# Side-chain replacements in a minibinder against a Nocardia WhiB regulator

A loop histidine, able both to pack and to hydrogen-bond, sits among the prolines and arginines of this site on a WhiB family transcriptional regulator from Nocardia.

Target sequence: MNRRQFLAAVLCRPNMAAYFPAEPIGPDRDQAAAEPLNQCRDRCPVRAECARDALRRGVTHGLVAGMDLGPGPEPLPGALEVLRRIATV

Starting binder sequence: MSEIEKLKEKVEKQLKEAIKENSDVDEEEFLKSNVKISIYEYKGKKYVVAVLPSEDLEFVINILKYIKKKFKVKANIEIDEENGSIVLTLWIFP

In silico complex, binder last:
């Protein structure tokens, strides 16, 4: 898949800021993250490619491929392992 | 007021000044409407997280330069090439 095809298929682009909630882990963050995470999990046609792209670029925070990496600067424990599994689908 | 809450207040003040110095927008309205600032604790350390969306890369770079002069900072800039959207994330430490 070339980069233009990938970017055109990604569903989060119109509202990218929603994928970077600043709230700490807890109910306010869960509420902010619910729709973005569900979009990646249920509707995104390029979820695995998004996970691979994020891993290549060293992304360590935000909502990625249906996974919450946390507020940063380091990913939550175990989050990268889950992201790697998503990336191999 | 705790030390981290004082830092958060100082960060808010300095972000307003940075926005004012580097744009024509109303810095009060921009901060309230667009920028999220929270206190986070991880591995026993507290820090401030600020998330600033924009469509102007020069503005984002100038905000980052301004804030780096004032605070101990890590930063990330995420760019959507197709829509021209940018998200600046700042991790600011005591």
């Amino acid at each position: 898949m070339n980069r233009r095809q990938f970017l055109a298929a990604v569903l989060c682009r119109p509202n990218m800021a929603a994928y970077f909630p600043a709230e700490p882990i807890g109910p306010d963050r869960d509420q902010a993250a619910a729709e973005p995470l569900n979009q990646c999990r249920d509707r995104c046609p390029v979820r695995a490619e998004c996970a691979r792209d994020a891993l290549r670029r060293g992304v360590t925070h935000g909502l990625v491929a249906g996974m919450d990496l946390g507020p940063g600067p380091e990913p939550l424990p175990g989050a990268l392992e889950v992201l790697r599994r998503i990336a191999t689908v | 007021m705790s030390e981290i809450e004082k830092l958060k207040e100082k960060v808010e003040k300095q972000l307003k000044e940075a926005i004012k110095e580097n744009s024509d927008v109303d810095e009060e309205e921009f901060l309230k409407s667009n920028v999220k600032i929270s206190i986070y604790e991880y591995k026993g350390k507290k820090y401030v997280v600020a998330v600033l969306p924009s469509e102007d890369l020069e503005f984002v770079i100038n905000i980052l330069k301004y804030i780096k002069k004032k605070f101990k900072v890590k930063a990330n800039i995420e760019i959507d090439e197709e829509n021209g959207s940018i998200v600046l994330t700042l991790w600011i430490f005591p």

The 94-residue minibinder meets the site, including that histidine, H61, with four strands and their loops. Every structure and binding effect described here is computed, not measured. Each variant is made from, and compared with, the best design so far, called the working design. Replacements always concern binder residues.

## 1. I39->Y and K74->M

I39->Y enlarges a first-strand residue that grazes target P24, and K74->M neutralizes a third-strand lysine resting on target P73. If both are introduced, the predicted verdict is severe impairment. No reliable pose emerges, so contacts cannot explain the loss, and the starting design stays.

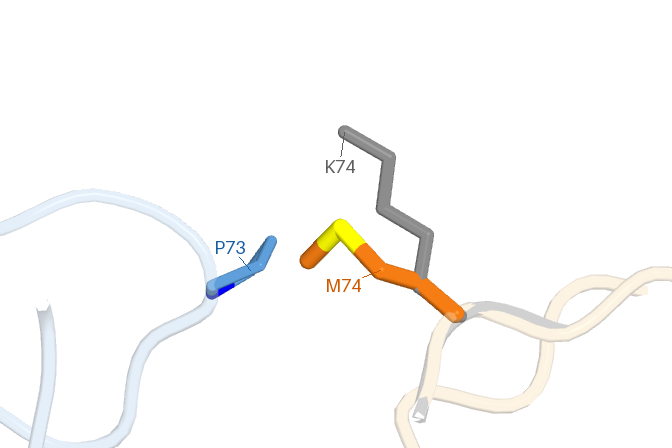
K74->M beside target P73, with the variant laid onto the earlier design's pose, the old side chain gray, the new one orange and target residues blue. Only one of the repeated predictions is pictured each time, with dashes for its possible hydrogen bonds; the text follows the consensus of the predictions, so the two can differ.

## 2. F93->M

F93->M alters a loop residue that lightly touches target P73. If the binder undergoes this replacement, its complex is predicted to form far less readily. The binder's placement becomes uncertain, suggesting that the ring matters more to this design than its faint contact implies.

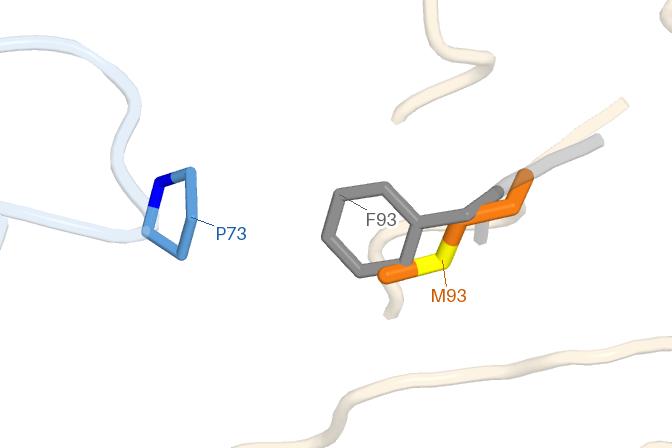
F93->M beside target P73.

## 3. I79->L and E81->D

I79->L reshapes a third-strand residue grazing target M16, while E81->D shortens a loop residue salt-bridged to target R3. The modelled variant binds less tightly than the working design. Neither new residue holds a steady contact, and aspartate may be too short to reach the arginine.

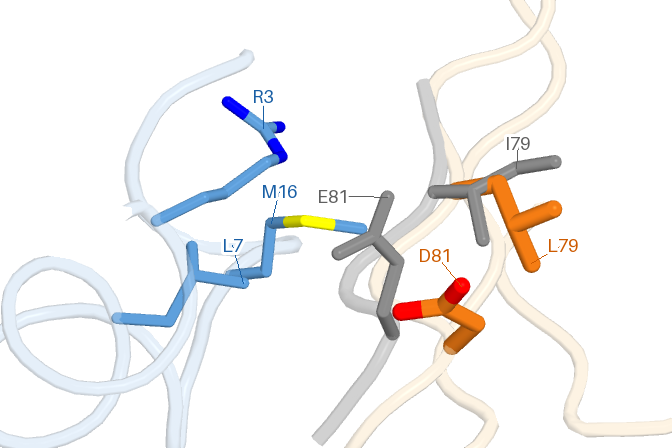
E81->D and I79->L with target R3, L7 and M16.

## 4. S85->I and V87->H

On the fourth strand, S85->I enlarges a serine brushing target M16, and V87->H replaces a valine seated against target M16, A17 and F20. The pair is expected to weaken the complex greatly. There is no dependable pose, but polar histidine may suit this nonpolar patch poorly, or isoleucine may crowd it.

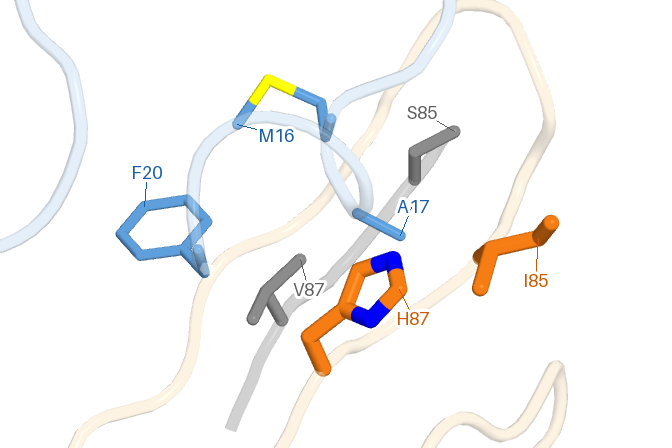
V87->H and S85->I with target M16, A17 and F20.

## 5. V49->L and W91->Y

V49->L lengthens a second-strand residue skimming target A22 and P71. W91->Y replaces a fourth-strand tryptophan that covers target H61, G72 and P73 and hydrogen-bonds to the P71 backbone. With both introduced, the computed verdict is a large impairment. No convincing pose remains, perhaps because tyrosine cannot reproduce the indole's breadth and bonding geometry.

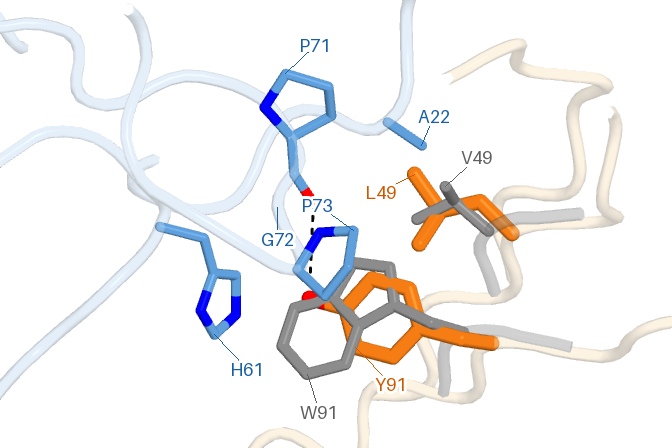
W91->Y and V49->L with target A22, H61, P71, G72 and P73.

## 6. K74->V and W91->I

K74->V and W91->I put short, branched side chains at two positions lying against target P73. After these replacements, the complex is expected to form much less readily. The pose is unresolved, though lost reach over the target loop is a plausible cause.

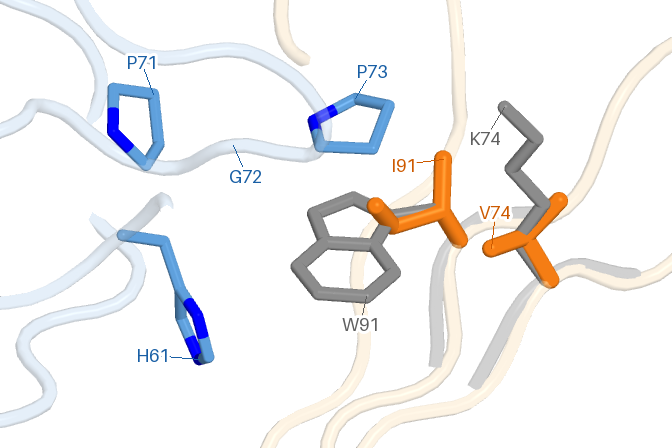
W91->I and K74->V laid onto the earlier design's pose, with target H61, P71, G72 and P73.

## 7. K43->Y and N76->D

K43->Y changes a loop residue with no lasting target contact, and N76->D adds charge where the third strand meets target H61. The predicted complex is far looser than that of the working design. With no trustworthy pose, the cost of burying a carboxylate is only one possible explanation.

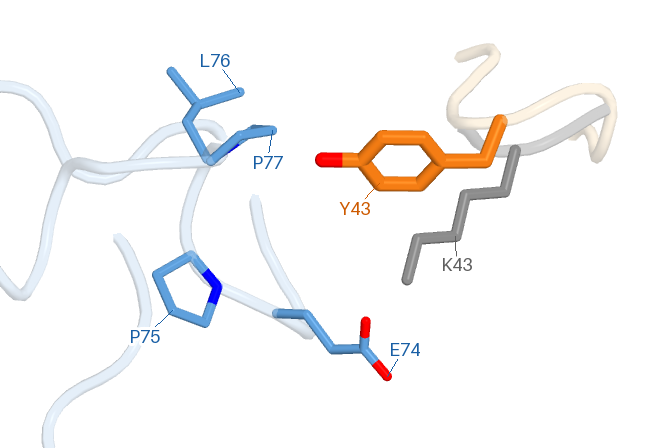
K43->Y laid onto the earlier design's pose, with target E74, P75, L76 and P77.

## 8. D80->N and W91->F

D80->N neutralizes a third-strand residue that touches target M16 and forms a salt bridge with R13. W91->F shrinks the ring over target H61, G72 and P73. Together they are expected to weaken the complex. Both keep their packing partners, and binder N80 hydrogen-bonds to the target R13 backbone. However, the salt bridge and the hydrogen bond to target P71 vanish, and either loss could be responsible.

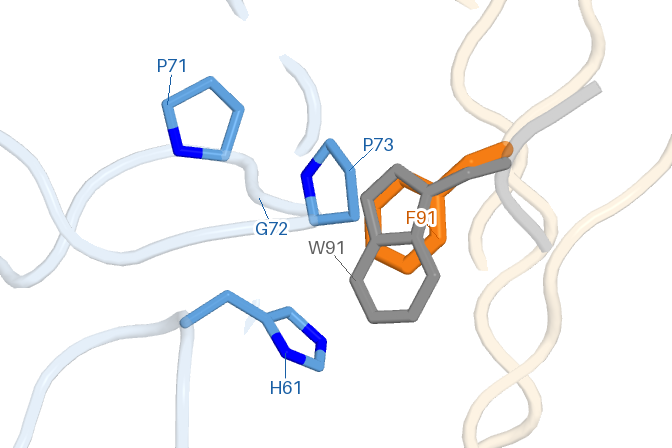
W91->F with target H61, P71, G72 and P73.

## 9. K36->R and W91->F

K36->R, at a first-strand position grazing target A22, now accompanies W91->F over target H61. If these are introduced, the predicted verdict is heavy impairment. The binder finds no reliable placement. Since the same phenylalanine fares less badly in variant 8, the accompanying replacement appears to matter too.

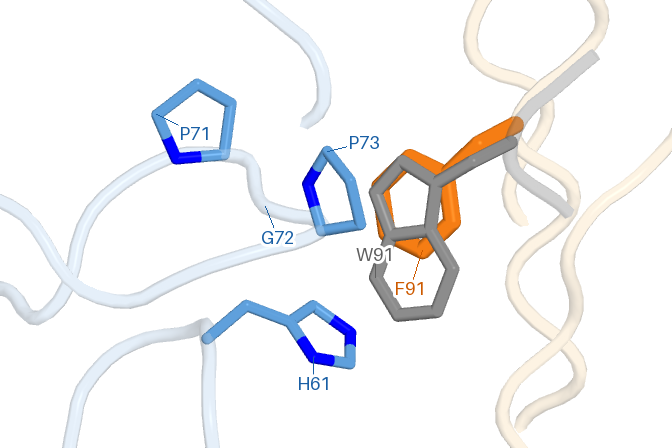
W91->F beside target H61, P71, G72 and P73.

## 10. E78->Q and V87->M

E78->Q neutralizes a third-strand glutamate that touches target F20 and pairs with R57. V87->M lengthens the residue against target M16, A17 and F20. If the binder undergoes both, its modelled complex forms far less readily. No pose is credible, and lost charge pairing, crowding or both could be the cause.

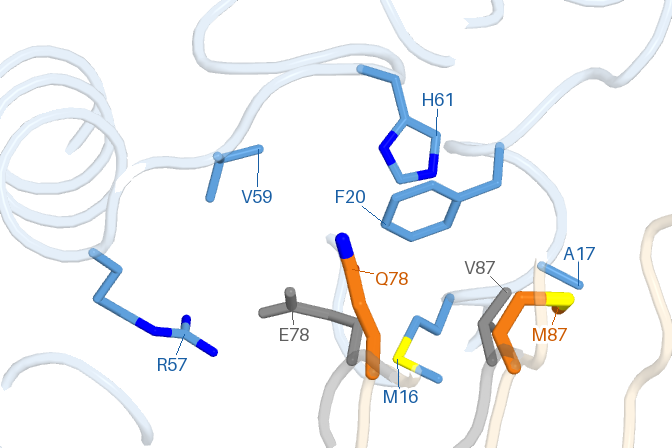
E78->Q and V87->M with target M16, A17, F20 and R57.

## 11. A75->S and E82->I

A75->S changes a third-strand residue without steady target contact, and E82->I replaces a loop glutamate skimming target L7. The variant is predicted to bind more tightly than the working design, and takes its place. Binder I82 now lies against target L7, while binder S75 still has no steady partner. Nonpolar packing is the likelier source of the gain, although neither replacement is tested alone.

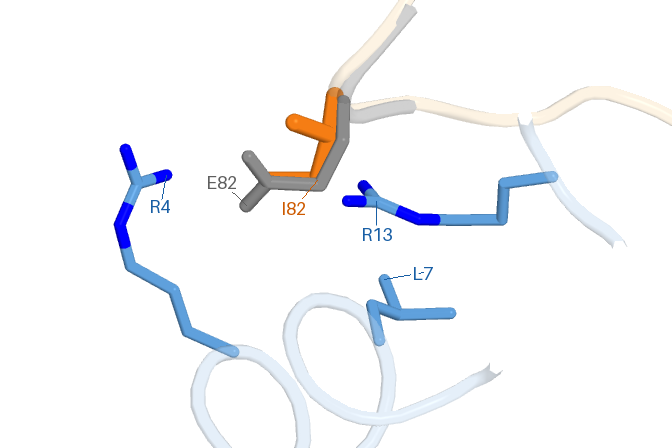
E82->I with target R4, L7 and R13.

## 12. Y40->S

Y40->S removes a first-strand ring that rests on target P24, I25 and P71. This replacement is expected to strengthen the complex and is carried forward. Serine only brushes target A22, E23, P24 and P71, but binder S38 gains packing against A22. The bulky ring may have kept the strand from settling onto the target.

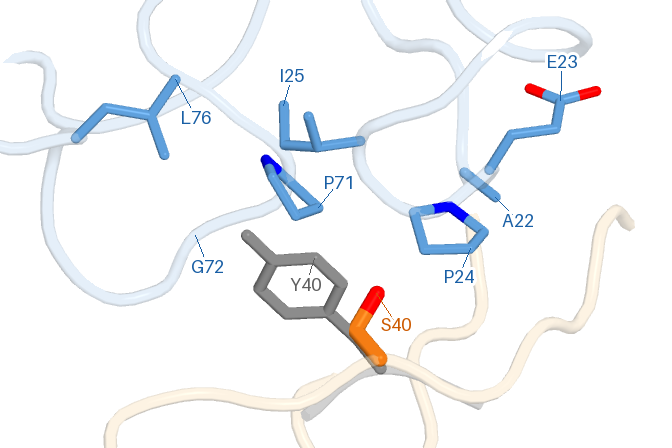
Y40->S with target A22, E23, P24, I25 and P71.

## 13. Y47->N and W91->T

Y47->N and W91->T remove two rings covering target G72 and P73, of which the second-strand tyrosine also hydrogen-bonds to the G72 backbone. With both introduced, the computed verdict is severe impairment. The pose becomes uncertain, probably because two small polar residues cannot replace so much aromatic surface.

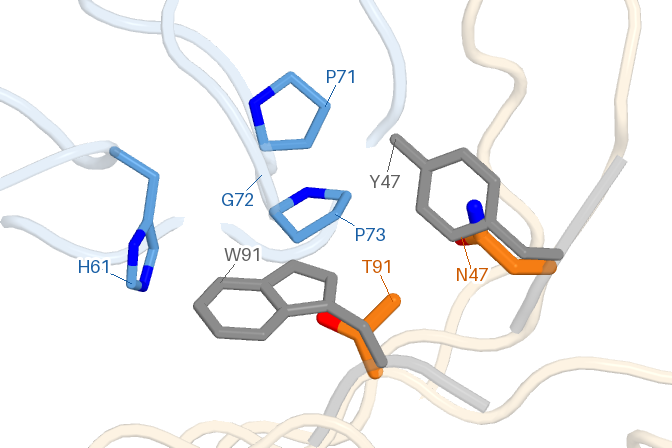
W91->T and Y47->N with target H61, P71, G72 and P73.

## 14. S85->G and F93->Y

S85->G trims the serine grazing target M16, and F93->Y adds a hydroxyl to a ring now resting on target P73. After both replacements, the complex is predicted to form about as readily, and neither is kept. Binder G85 and Y93 touch those partners only lightly, and binder V87 loses target A17, so these contacts appear to carry little weight here.

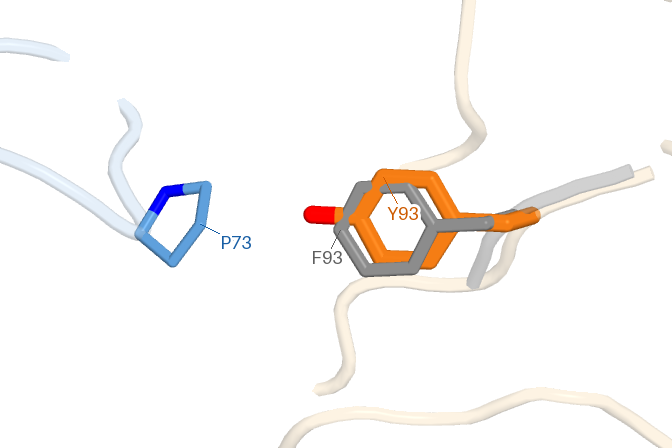
F93->Y beside target P73.

## 15. Y47->H and F93->Q

Y47->H replaces the tyrosine bonded to target G72, and F93->Q removes a ring lying on target P73. The modelled variant binds about as tightly as the working design, which stays. Histidine only grazes the loop, glutamine has no steady contact, and binder V87 loses target A17. New packing by binder Y42 on target P73 and binder S85 on target M16 may compensate.

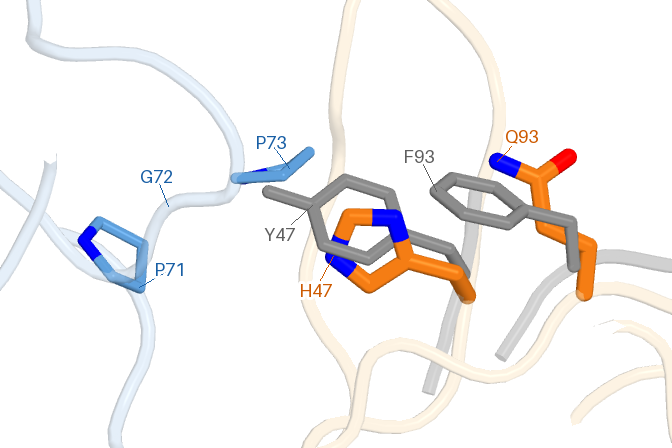
Y47->H and F93->Q with target P71, G72 and P73.

## 16. N83->R and S85->G

N83->R lengthens a loop residue hydrogen-bonded to the target R13 backbone, while S85->G again trims the serine beside target M16. The pair is expected to strengthen the complex, and both enter the working design. Arginine hydrogen-bonds to the backbones of target L7 and A8 and lies along R13 and P14. Glycine still grazes target M16, which binder E78 now also touches, while binder V87 loses target A17. Arginine's reach probably explains the gain, since variant 14 includes the glycine without benefit, but a joint effect remains possible.

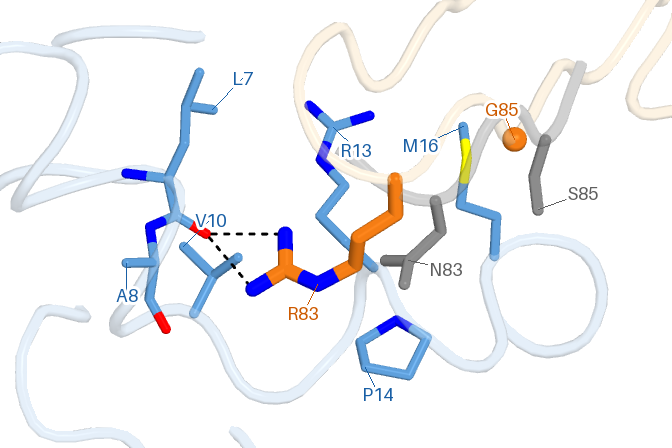
N83->R and S85->G with target L7, A8, R13, P14 and M16.

## 17. E78->I

E78->I replaces a glutamate that now forms salt bridges with target R13 and R57 and packs against R13, M16 and F20. If it is introduced, the predicted verdict is impairment. Isoleucine retains only F20, and the pose shifts: binder I82 gains target F6 and V10, while binder D80 and R83 lose packing on target R13 and P14, respectively. The charge, also absent in variant 10, seems to anchor this strand.

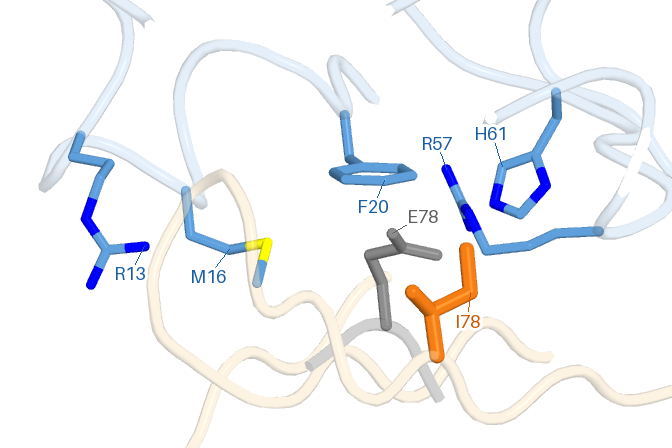
E78->I with target R13, M16, F20, R57 and H61.

## 18. S40->G and I86->V

S40->G removes a side chain brushing target P24 and P71, and I86->V shortens a fourth-strand residue grazing target M16. If the binder undergoes both, its complex is expected to form less readily. Glycine makes no steady contact, while valine still skims M16. These small differences explain little, though glycine may loosen the strand.

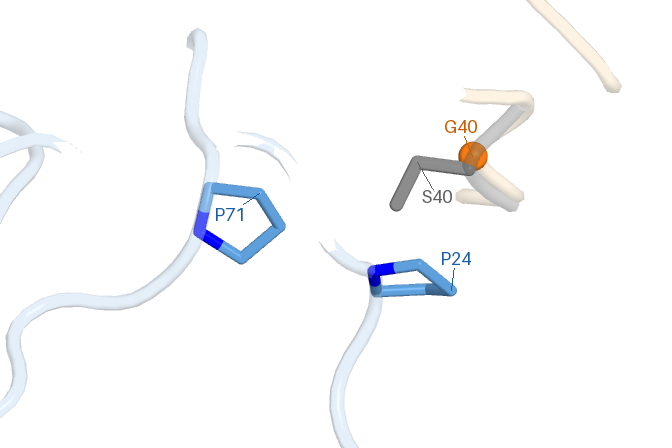
S40->G with target P24 and P71.

## The final design and what the target favors

Variant 16 is the best overall, carrying Y40->S, A75->S, E82->I, N83->R and S85->G. It is predicted to bind far better than the start, through a confidently modelled interface.

Final sequence: MSEIEKLKEKVEKQLKEAIKENSDVDEEEFLKSNVKISISEYKGKKYVVAVLPSEDLEFVINILKYIKKKFKVKSNIEIDEIRGGIVLTLWIFP

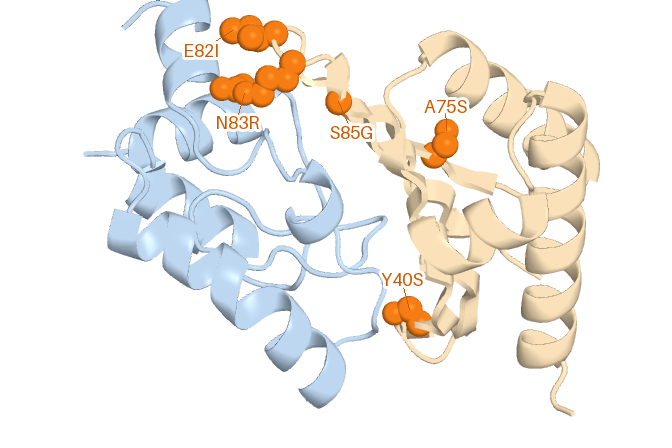
The whole final complex, with the target pale blue, the binder pale orange and side chains that differ from the start as orange spheres.

The predictions favor tryptophan at binder position 91, covering target H61, G72 and P73 and bonding to P71. Every variant lacking it fares worse, although each carries a second replacement. Binder N76 and T89 also meet the histidine, and compact, nonpolar V87 fits against target M16 and F20. Acidic residues are favored opposite the target's arginines, most clearly binder E78 facing R13 and R57, and more tentatively D80 and E81 facing R13 and R3.

The predicted gains come with a small serine at binder position 40, a nonpolar residue at 82 against target L7, and an arginine at 83 reaching the target backbone, though only the first is tested alone. Positions 47 and 93 tolerate some change in the later designs. The predictions disfavor shrinking the tryptophan, neutralizing the acids and, on evidence from paired replacements, enlarging position 87 or reducing position 40 to glycine.